Designing a minibinder for uncharacterized protein 102

The surface we are covering belongs to uncharacterized protein 102 of Sulfolobus islandicus rod-shaped virus 1. It offers an exposed strand edge, rich in phenylalanine and glutamate, beside a helix bearing small hydrophobic side chains. Our 69-residue binder pairs its first strand with that edge and lays its first helix alongside. Every structure and outcome here is a model's prediction, not an experimental result.

Target sequence: MEFEDLDVVLYVFFENPEMKSFEFEFKQLFETTESGLRYLIGVPDSRNKIKNNNEIIEEFIYYQNDDIVTKLIFYYTKGTNRIYIRKIYGWKEKRLESEDEE

Starting binder: MVKVVEQVAEAILRLNKNKNIDSDVRIEINNGSRVLIEVVDGVLDVTVFSKDKEFVSDLKKALKRRFGQ

The predicted pose of the binder on its target:
Amino acid sequence: MEFEDLDVVLYVFFENPEMKSFEFEFKQLFETTESGLRYLIGVPDSRNKIKNNNEIIEEFIYYQNDDIVTKLIFYYTKGTNRIYIRKIYGWKEKRLESEDEE
Amino acid sequence: MVKVVEQVAEAILRLNKNKNIDSDVRIEINNGSRVLIEVVDGVLDVTVFSKDKEFVSDLKKALKRRFGQ
């Protein structure tokens, strides 16, 4: 698995409304850097992070438009200057509140 | 705009070129189709779960164009 292969799936996910969700699960961990991770996630509208044992679970939230919220979750560990990704999950949610007007 | 089936086929092609890490990739499409891509010991396997016959046919054609069969 190359960084560019992962980037292509993420790009399709953000750009194509027909892709509802995706999941990557890596058996030998996907190694990247902090700059590599930043490139993959782009600029989220918010981020939420928790630590579960030795693993960081970080959620990235994107308000692409008024109807859709796009979310990514990364499961990773950090070394000195490396990030080891075990799992990536992405999905889209409809905004649940609908109003009579607006 | 590129059809999602073409983009899924492209993702499979790229994963097939770089099978150096064992992984599972699952993709779900709004029509309910699911594509499971498994890489185990340098072997890539694709399973399609879909009730949409046109999606399945289109994906097979897209893969054939990219892999030559």
């Amino acid at each position: 698995m190359e960084f560019e292969d992962l980037d292509v799936v993420l790009y399709v996910f953000f750009e194509n409304p027909e892709m509802k969700s995706f999941e990557f699960e890596f058996k030998q961990l996907f190694e990247t850097t902090e700059s590599g991770l930043r490139y993959l996630i782009g600029v989220p509208d918010s981020r939420n992070k928790i630590k579960n044992n030795n693993e960081i679970i970080e959620e990235f939230i994107y308000y692409q438009n008024d109807d859709i919220v796009t979310k990514l979750i990364f499961y990773y560990t950090k070394g000195t200057n490396r990030i080891y990704i075990r799992k990536i999950y992405g999905w889209k949610e409809k905004r649940l509140e609908s109003e009579d007007e607006e | 705009m590129v059809k999602v089936v073409e983009q899924v086929a492209e993702a499979i092609l790229r994963l097939n070129k770089n099978k150096n890490i064992d992984s599972d990739v699952r993709i779900e499409i709004n029509n309910g189709s699911r594509v499971l891509i498994e890489v185990v010991d340098g072997v890539l396997d694709v399973t399609v779960f879909s009730k949409d016959k046109e999606f399945v046919s289109d994906l097979k054609k897209a893969l054939k164009r990219r892999f030559g069969q």

Each mutant is built on the best binder so far, the working design, and compared with it. Residues are the binder's unless I assign them to the target.

1. We change Val4 to His and Gln7 to Met in the first helix. Val4 rests against target Asn16 and Glu18, while Gln7 touches target Val12 and hydrogen-bonds to target Asn16. This mutant is one to drop: it is predicted to bind worse. It has no reliable placement on the target. The bulkier histidine may fit poorly, but either mutation could be responsible.

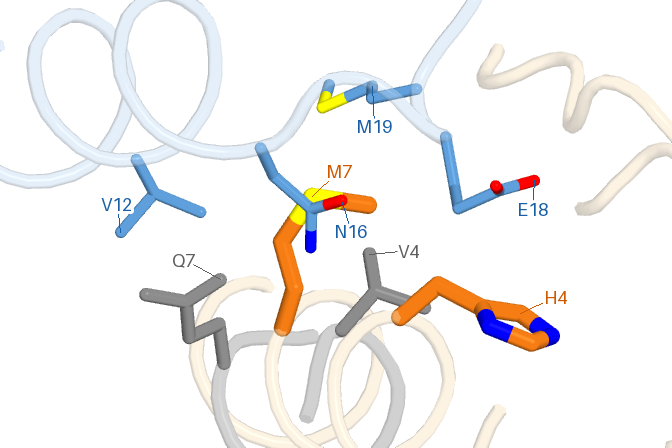
Val4 to His and Gln7 to Met near target Val12, Asn16, Glu18 and Met19, with old side chains gray, new ones orange and target residues blue. Each close-up shows one of several predicted models, with close polar atoms joined by dashes; the text follows the consensus of the predictions, so the two can differ.

2. Asn31 to Asp alters a loop residue with no lasting target contact. Against the working design, it is computed to be equivalent, so Asn31 stays. The aspartate makes no lasting contact either, and its charge probably sits too far away to matter.

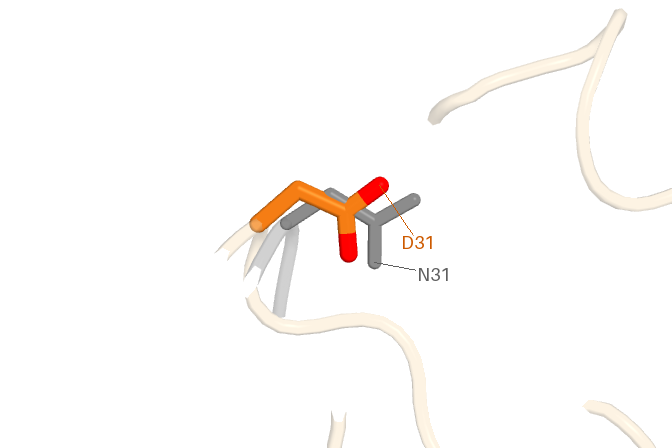
Asn31 to Asp, with no target residue near enough to draw.

3. Next come Arg26 to Lys and Asn30 to Asp. Arg26, on the first strand, holds target Glu23 by backbone pairing and a salt bridge. Asn30, in the following loop, hydrogen-bonds to the backbone of target Pro17 and Glu18. Under these mutations, the predicted interface becomes far weaker, and we keep neither. No dependable bound structure emerges. Aspartate may be repelled by target Glu18, or lysine may replace arginine poorly.

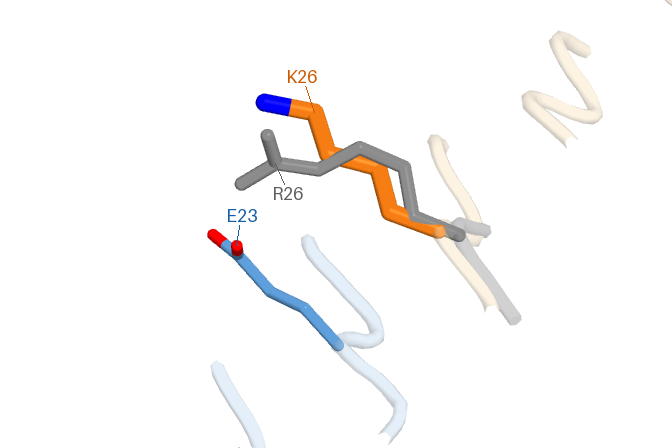
Arg26 to Lys beside target Glu23.

4. Ile27 to Leu changes a strand residue lying against target Met19. In the prediction it outperforms the working design, and we carry it forward. Leucine keeps that contact, while Glu28 gains a hydrogen bond to target Ser21, Ile29 reaches target Met19, and Gln7 settles against target Asn16. Moving the side chain's branch away from the backbone may help its neighbours fit.

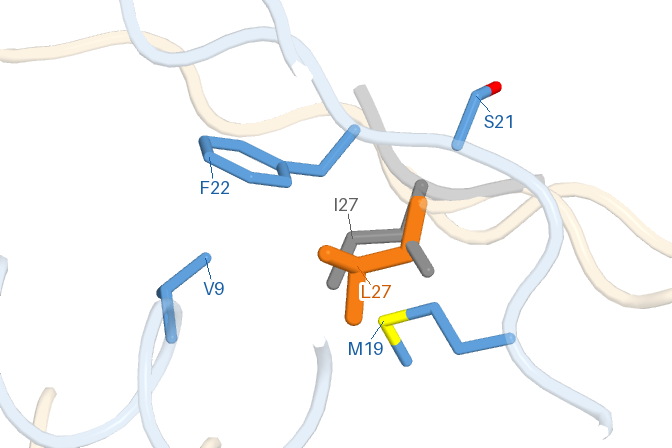
Ile27 to Leu among target Val9, Met19, Ser21 and Phe22.

5. In the helix, we change Gln7 to Ile and Ala11 to Phe. Gln7 meets target Val12 and Asn16, and Ala11 sits against target Val8. The pair leaves the binder's modelled hold far looser, so we set it aside. The mutant cannot be placed with confidence. A ring replacing a methyl group could wedge the helices apart, though position 7 may share the blame.

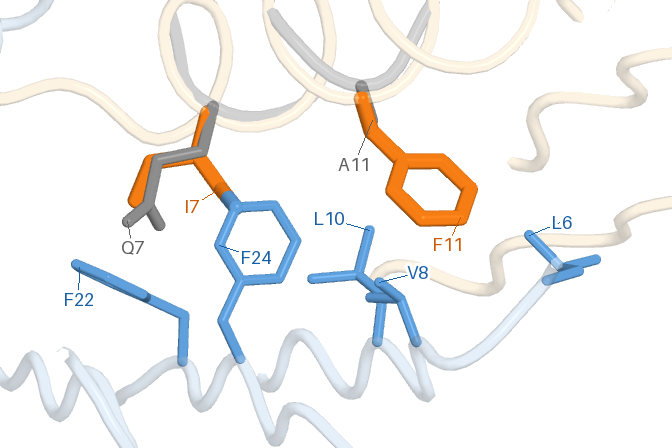
Gln7 to Ile and Ala11 to Phe, with the old binder overlaid on the new pose, near target Leu6, Val8, Leu10, Phe22 and Phe24.

6. Arg14 to Asn replaces a helix residue that touches target Val8 and forms a salt bridge with target Glu4. We drop this variant, as it is expected to bind worse. Asparagine still touches the valine, but the salt bridge is gone. A long, positive side chain probably suits this acidic stretch of the target.

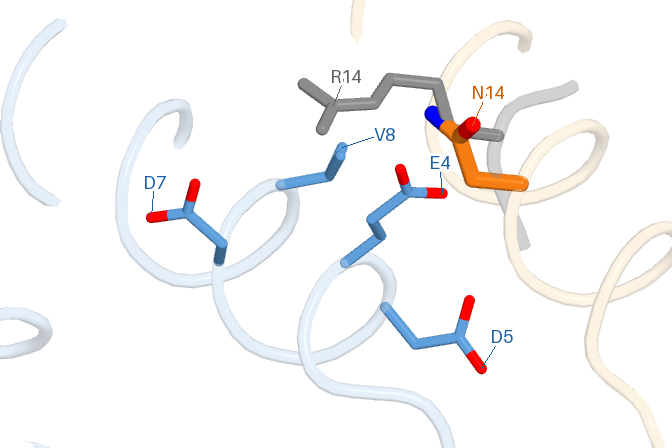
Arg14 to Asn near target Glu4, Asp5, Asp7 and Val8.

7. On the strand, we change Asp24 to Thr and Ile29 to Phe. Asp24 pairs its backbone with target Glu25, close to that residue's negative charge, and forms a salt bridge with target Lys27. Ile29 lies against target Glu18 and Met19. Against the working design, the computed result is far better, and both mutations go forward. Threonine keeps the backbone pairing and sheds both the repulsion and the salt bridge. Phenylalanine meets the same partners as isoleucine, while Gln7 lets go of target Asn16. Charge relief, threonine's preference for strands and broader packing by the ring could all contribute.

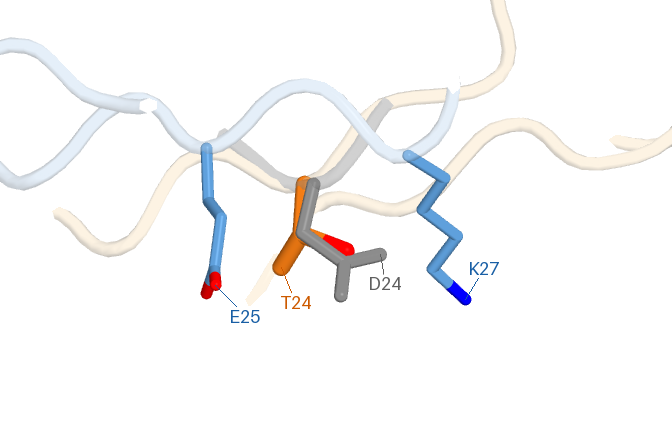
Asp24 to Thr beside target Glu25 and Lys27.

8. Now take Ser23 to His and Phe29 to Leu, at opposite ends of that strand. Ser23 touches target Phe24 and Phe26, and Phe29 covers target Glu18 and Met19. Under this pair, the interface is predicted to weaken, so the working design stands. Histidine trades target Phe24 for target Phe3, and leucine loses target Glu18. Ala11 also parts from target Val8. Extra bulk at one end, or less coverage at the other, may shift the binder.

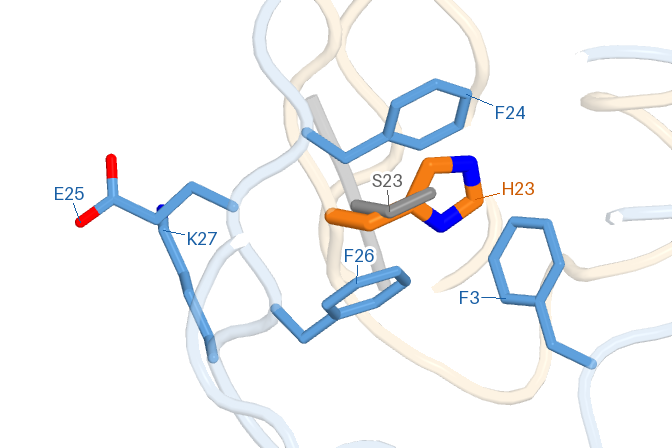
Ser23 to His near target Phe3, Phe24 and Phe26.

9. We change Leu15 to Ile and Lys19 to Arg, toward the helix's end. Leu15 contacts target Phe26 and Phe30, while Lys19 only grazes target Glu2 and Phe30. This set is predicted to outperform the working design, and we adopt it. Isoleucine nestles among target Asp5, Leu6, Phe24 and Phe30. Arginine forms a salt bridge with target Glu4, leans on target Phe30 and hydrogen-bonds to the backbone of target Glu31. Either the repacking or the polar contacts might explain the gain.

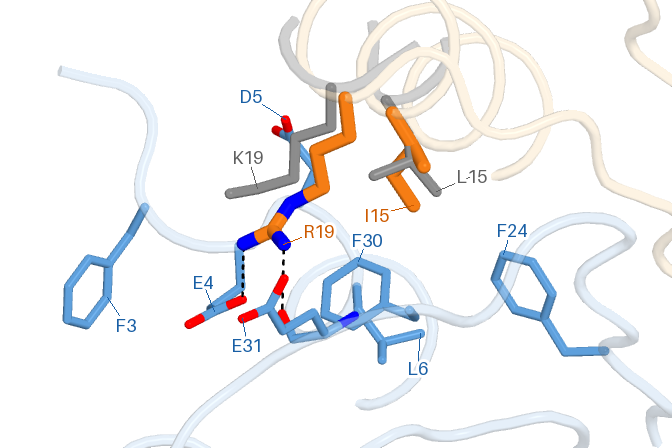
Leu15 to Ile and Lys19 to Arg among target Glu4, Asp5, Leu6, Phe24, Phe30 and Glu31.

10. Val4 to Ala shortens a helix side chain touching target Val12 and Asn16. It leaves the predicted hold about as it was, and we retain valine. Alanine only brushes the target, but Val8 now meets target Val9 and Val12, which may compensate.

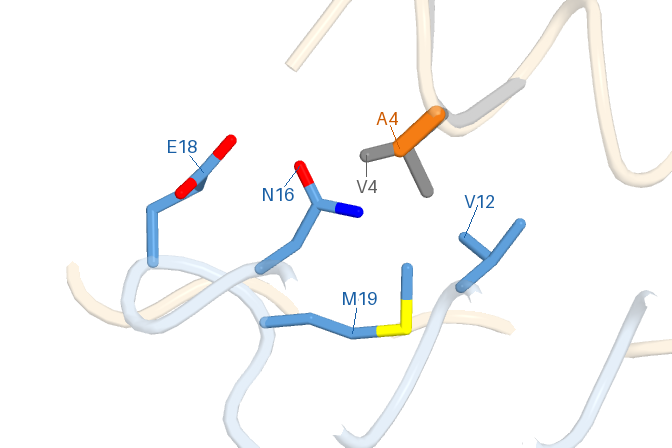
Val4 to Ala near target Val12, Asn16, Glu18 and Met19.

11. Here we combine Arg19 to Glu with Glu28 to His. Arg19 engages target Glu4, Phe30 and Glu31. Glu28, on the strand, pairs with the backbone of target Lys20 and Ser21 and forms a salt bridge with that lysine. The variant shows no real gain or loss in predicted binding, and is not carried forward. Glu19 has no stable contact, while histidine keeps the backbone pairing and rests on target Ser21. Apparently these salt bridges are dispensable, unless new contacts offset their loss.

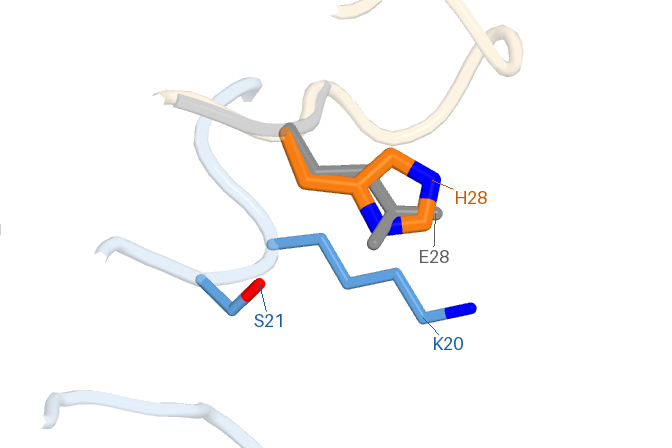
Glu28 to His beside target Lys20 and Ser21.

12. We return Ile15 to Leu and change Ile21 to Val. Ile15 touches target Asp5, Leu6, Phe24 and Phe30, and Ile21, in a loop, touches target Phe26, Gln28 and Phe30. Compared with the working design, the mutant is modelled as equivalent, so both isoleucines stay. Leucine exchanges target Leu6 for target Phe26, and valine loses target Phe30. This aromatic patch seems to accept more than one aliphatic arrangement.

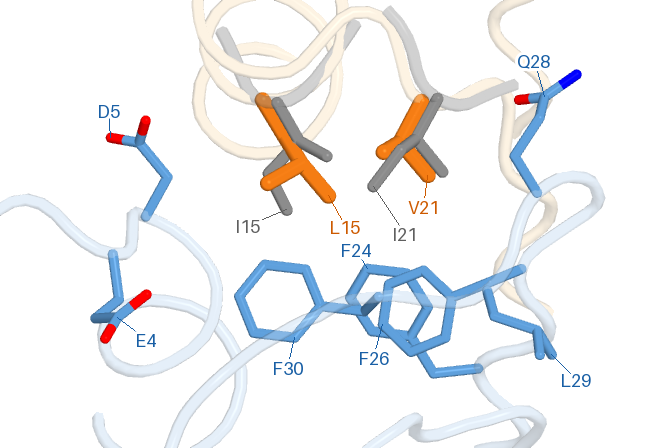
Ile15 to Leu and Ile21 to Val near target Asp5, Phe24, Phe26, Gln28 and Phe30.

13. Consider Glu28 to Met with Val48 to Ile. Glu28 engages target Lys20 and Ser21, while Val48, on the third strand, has no persistent target contact. Under these mutations, the computed interface becomes weaker, and we discard them. Methionine keeps only the backbone pairing, and Ile48 stays out of the interface. Histidine at 28 also lacked the salt bridge, so that loss alone is an unlikely explanation. Missing side-chain packing there, or strain around Ile48, may matter.

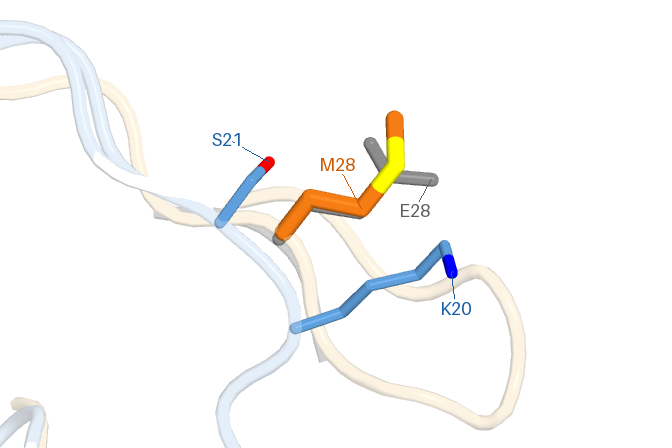
Glu28 to Met beside target Lys20 and Ser21.

14. Ile12 to Ser changes a helix residue resting on target Phe24. Its predicted standing roughly matches the working design, which keeps isoleucine. Serine scarcely reaches the ring, and Ile15 loses touch with it too. The contacts do not explain why this costs so little.

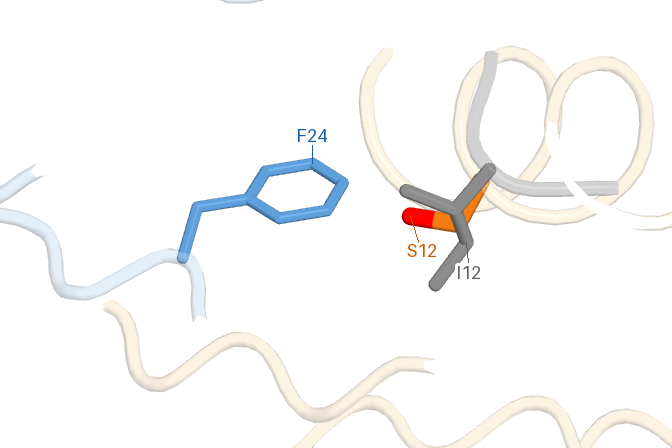
Ile12 to Ser beside target Phe24.

15. Glu38 to Asp shortens a second-strand residue that forms a salt bridge with target Lys27. It leaves the expected hold essentially unchanged, and glutamate stays. Aspartate makes the same bridge, suggesting that either length will serve.

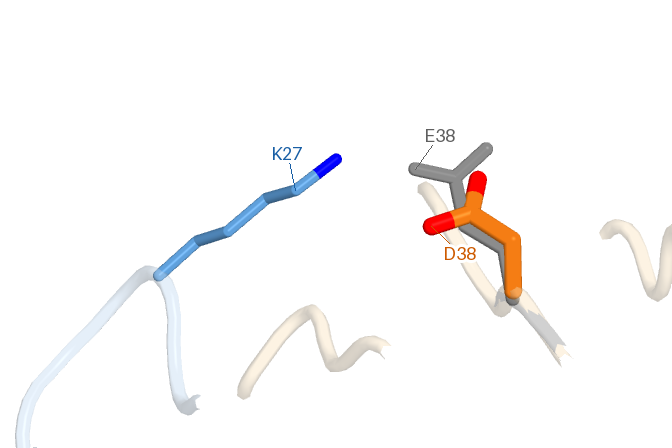
Glu38 to Asp beside target Lys27.

The best design overall is mutant 9, predicted to bind far better than the start. It carries Leu15 to Ile, Lys19 to Arg, Asp24 to Thr, Ile27 to Leu and Ile29 to Phe.

Final binder: MVKVVEQVAEAILRINKNRNIDSTVRLEFNNGSRVLIEVVDGVLDVTVFSKDKEFVSDLKKALKRRFGQ

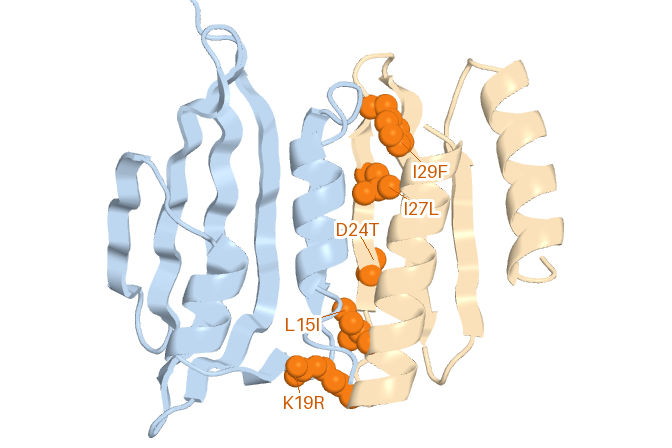
The whole final complex, with the target pale blue, the binder pale orange and side chains that differ from the start as orange spheres.

So what does this target want? The predictions favor backbone pairing from binder positions 22 to 30 along the target's exposed edge. They favor leucine at 27 and, tested together, neutral threonine at 24 beside target Glu25 and phenylalanine at 29 over target Glu18 and Met19. On the helix side, they favor arginine at 14 near target Glu4 and Asp5, and aliphatic residues at 15 and 21 against the target's phenylalanines. Arginine at 19 belongs to a favorable pair but appears replaceable, and positions 4, 12 and 38 tolerate smaller side chains.

The predictions argue against asparagine at 14. The other warnings come from paired mutations and are less certain: avoid extra bulk at 4, 11 and 23, hydrophobic replacements for Gln7 and Glu28, and lysine at 26 combined with a negative charge at 30.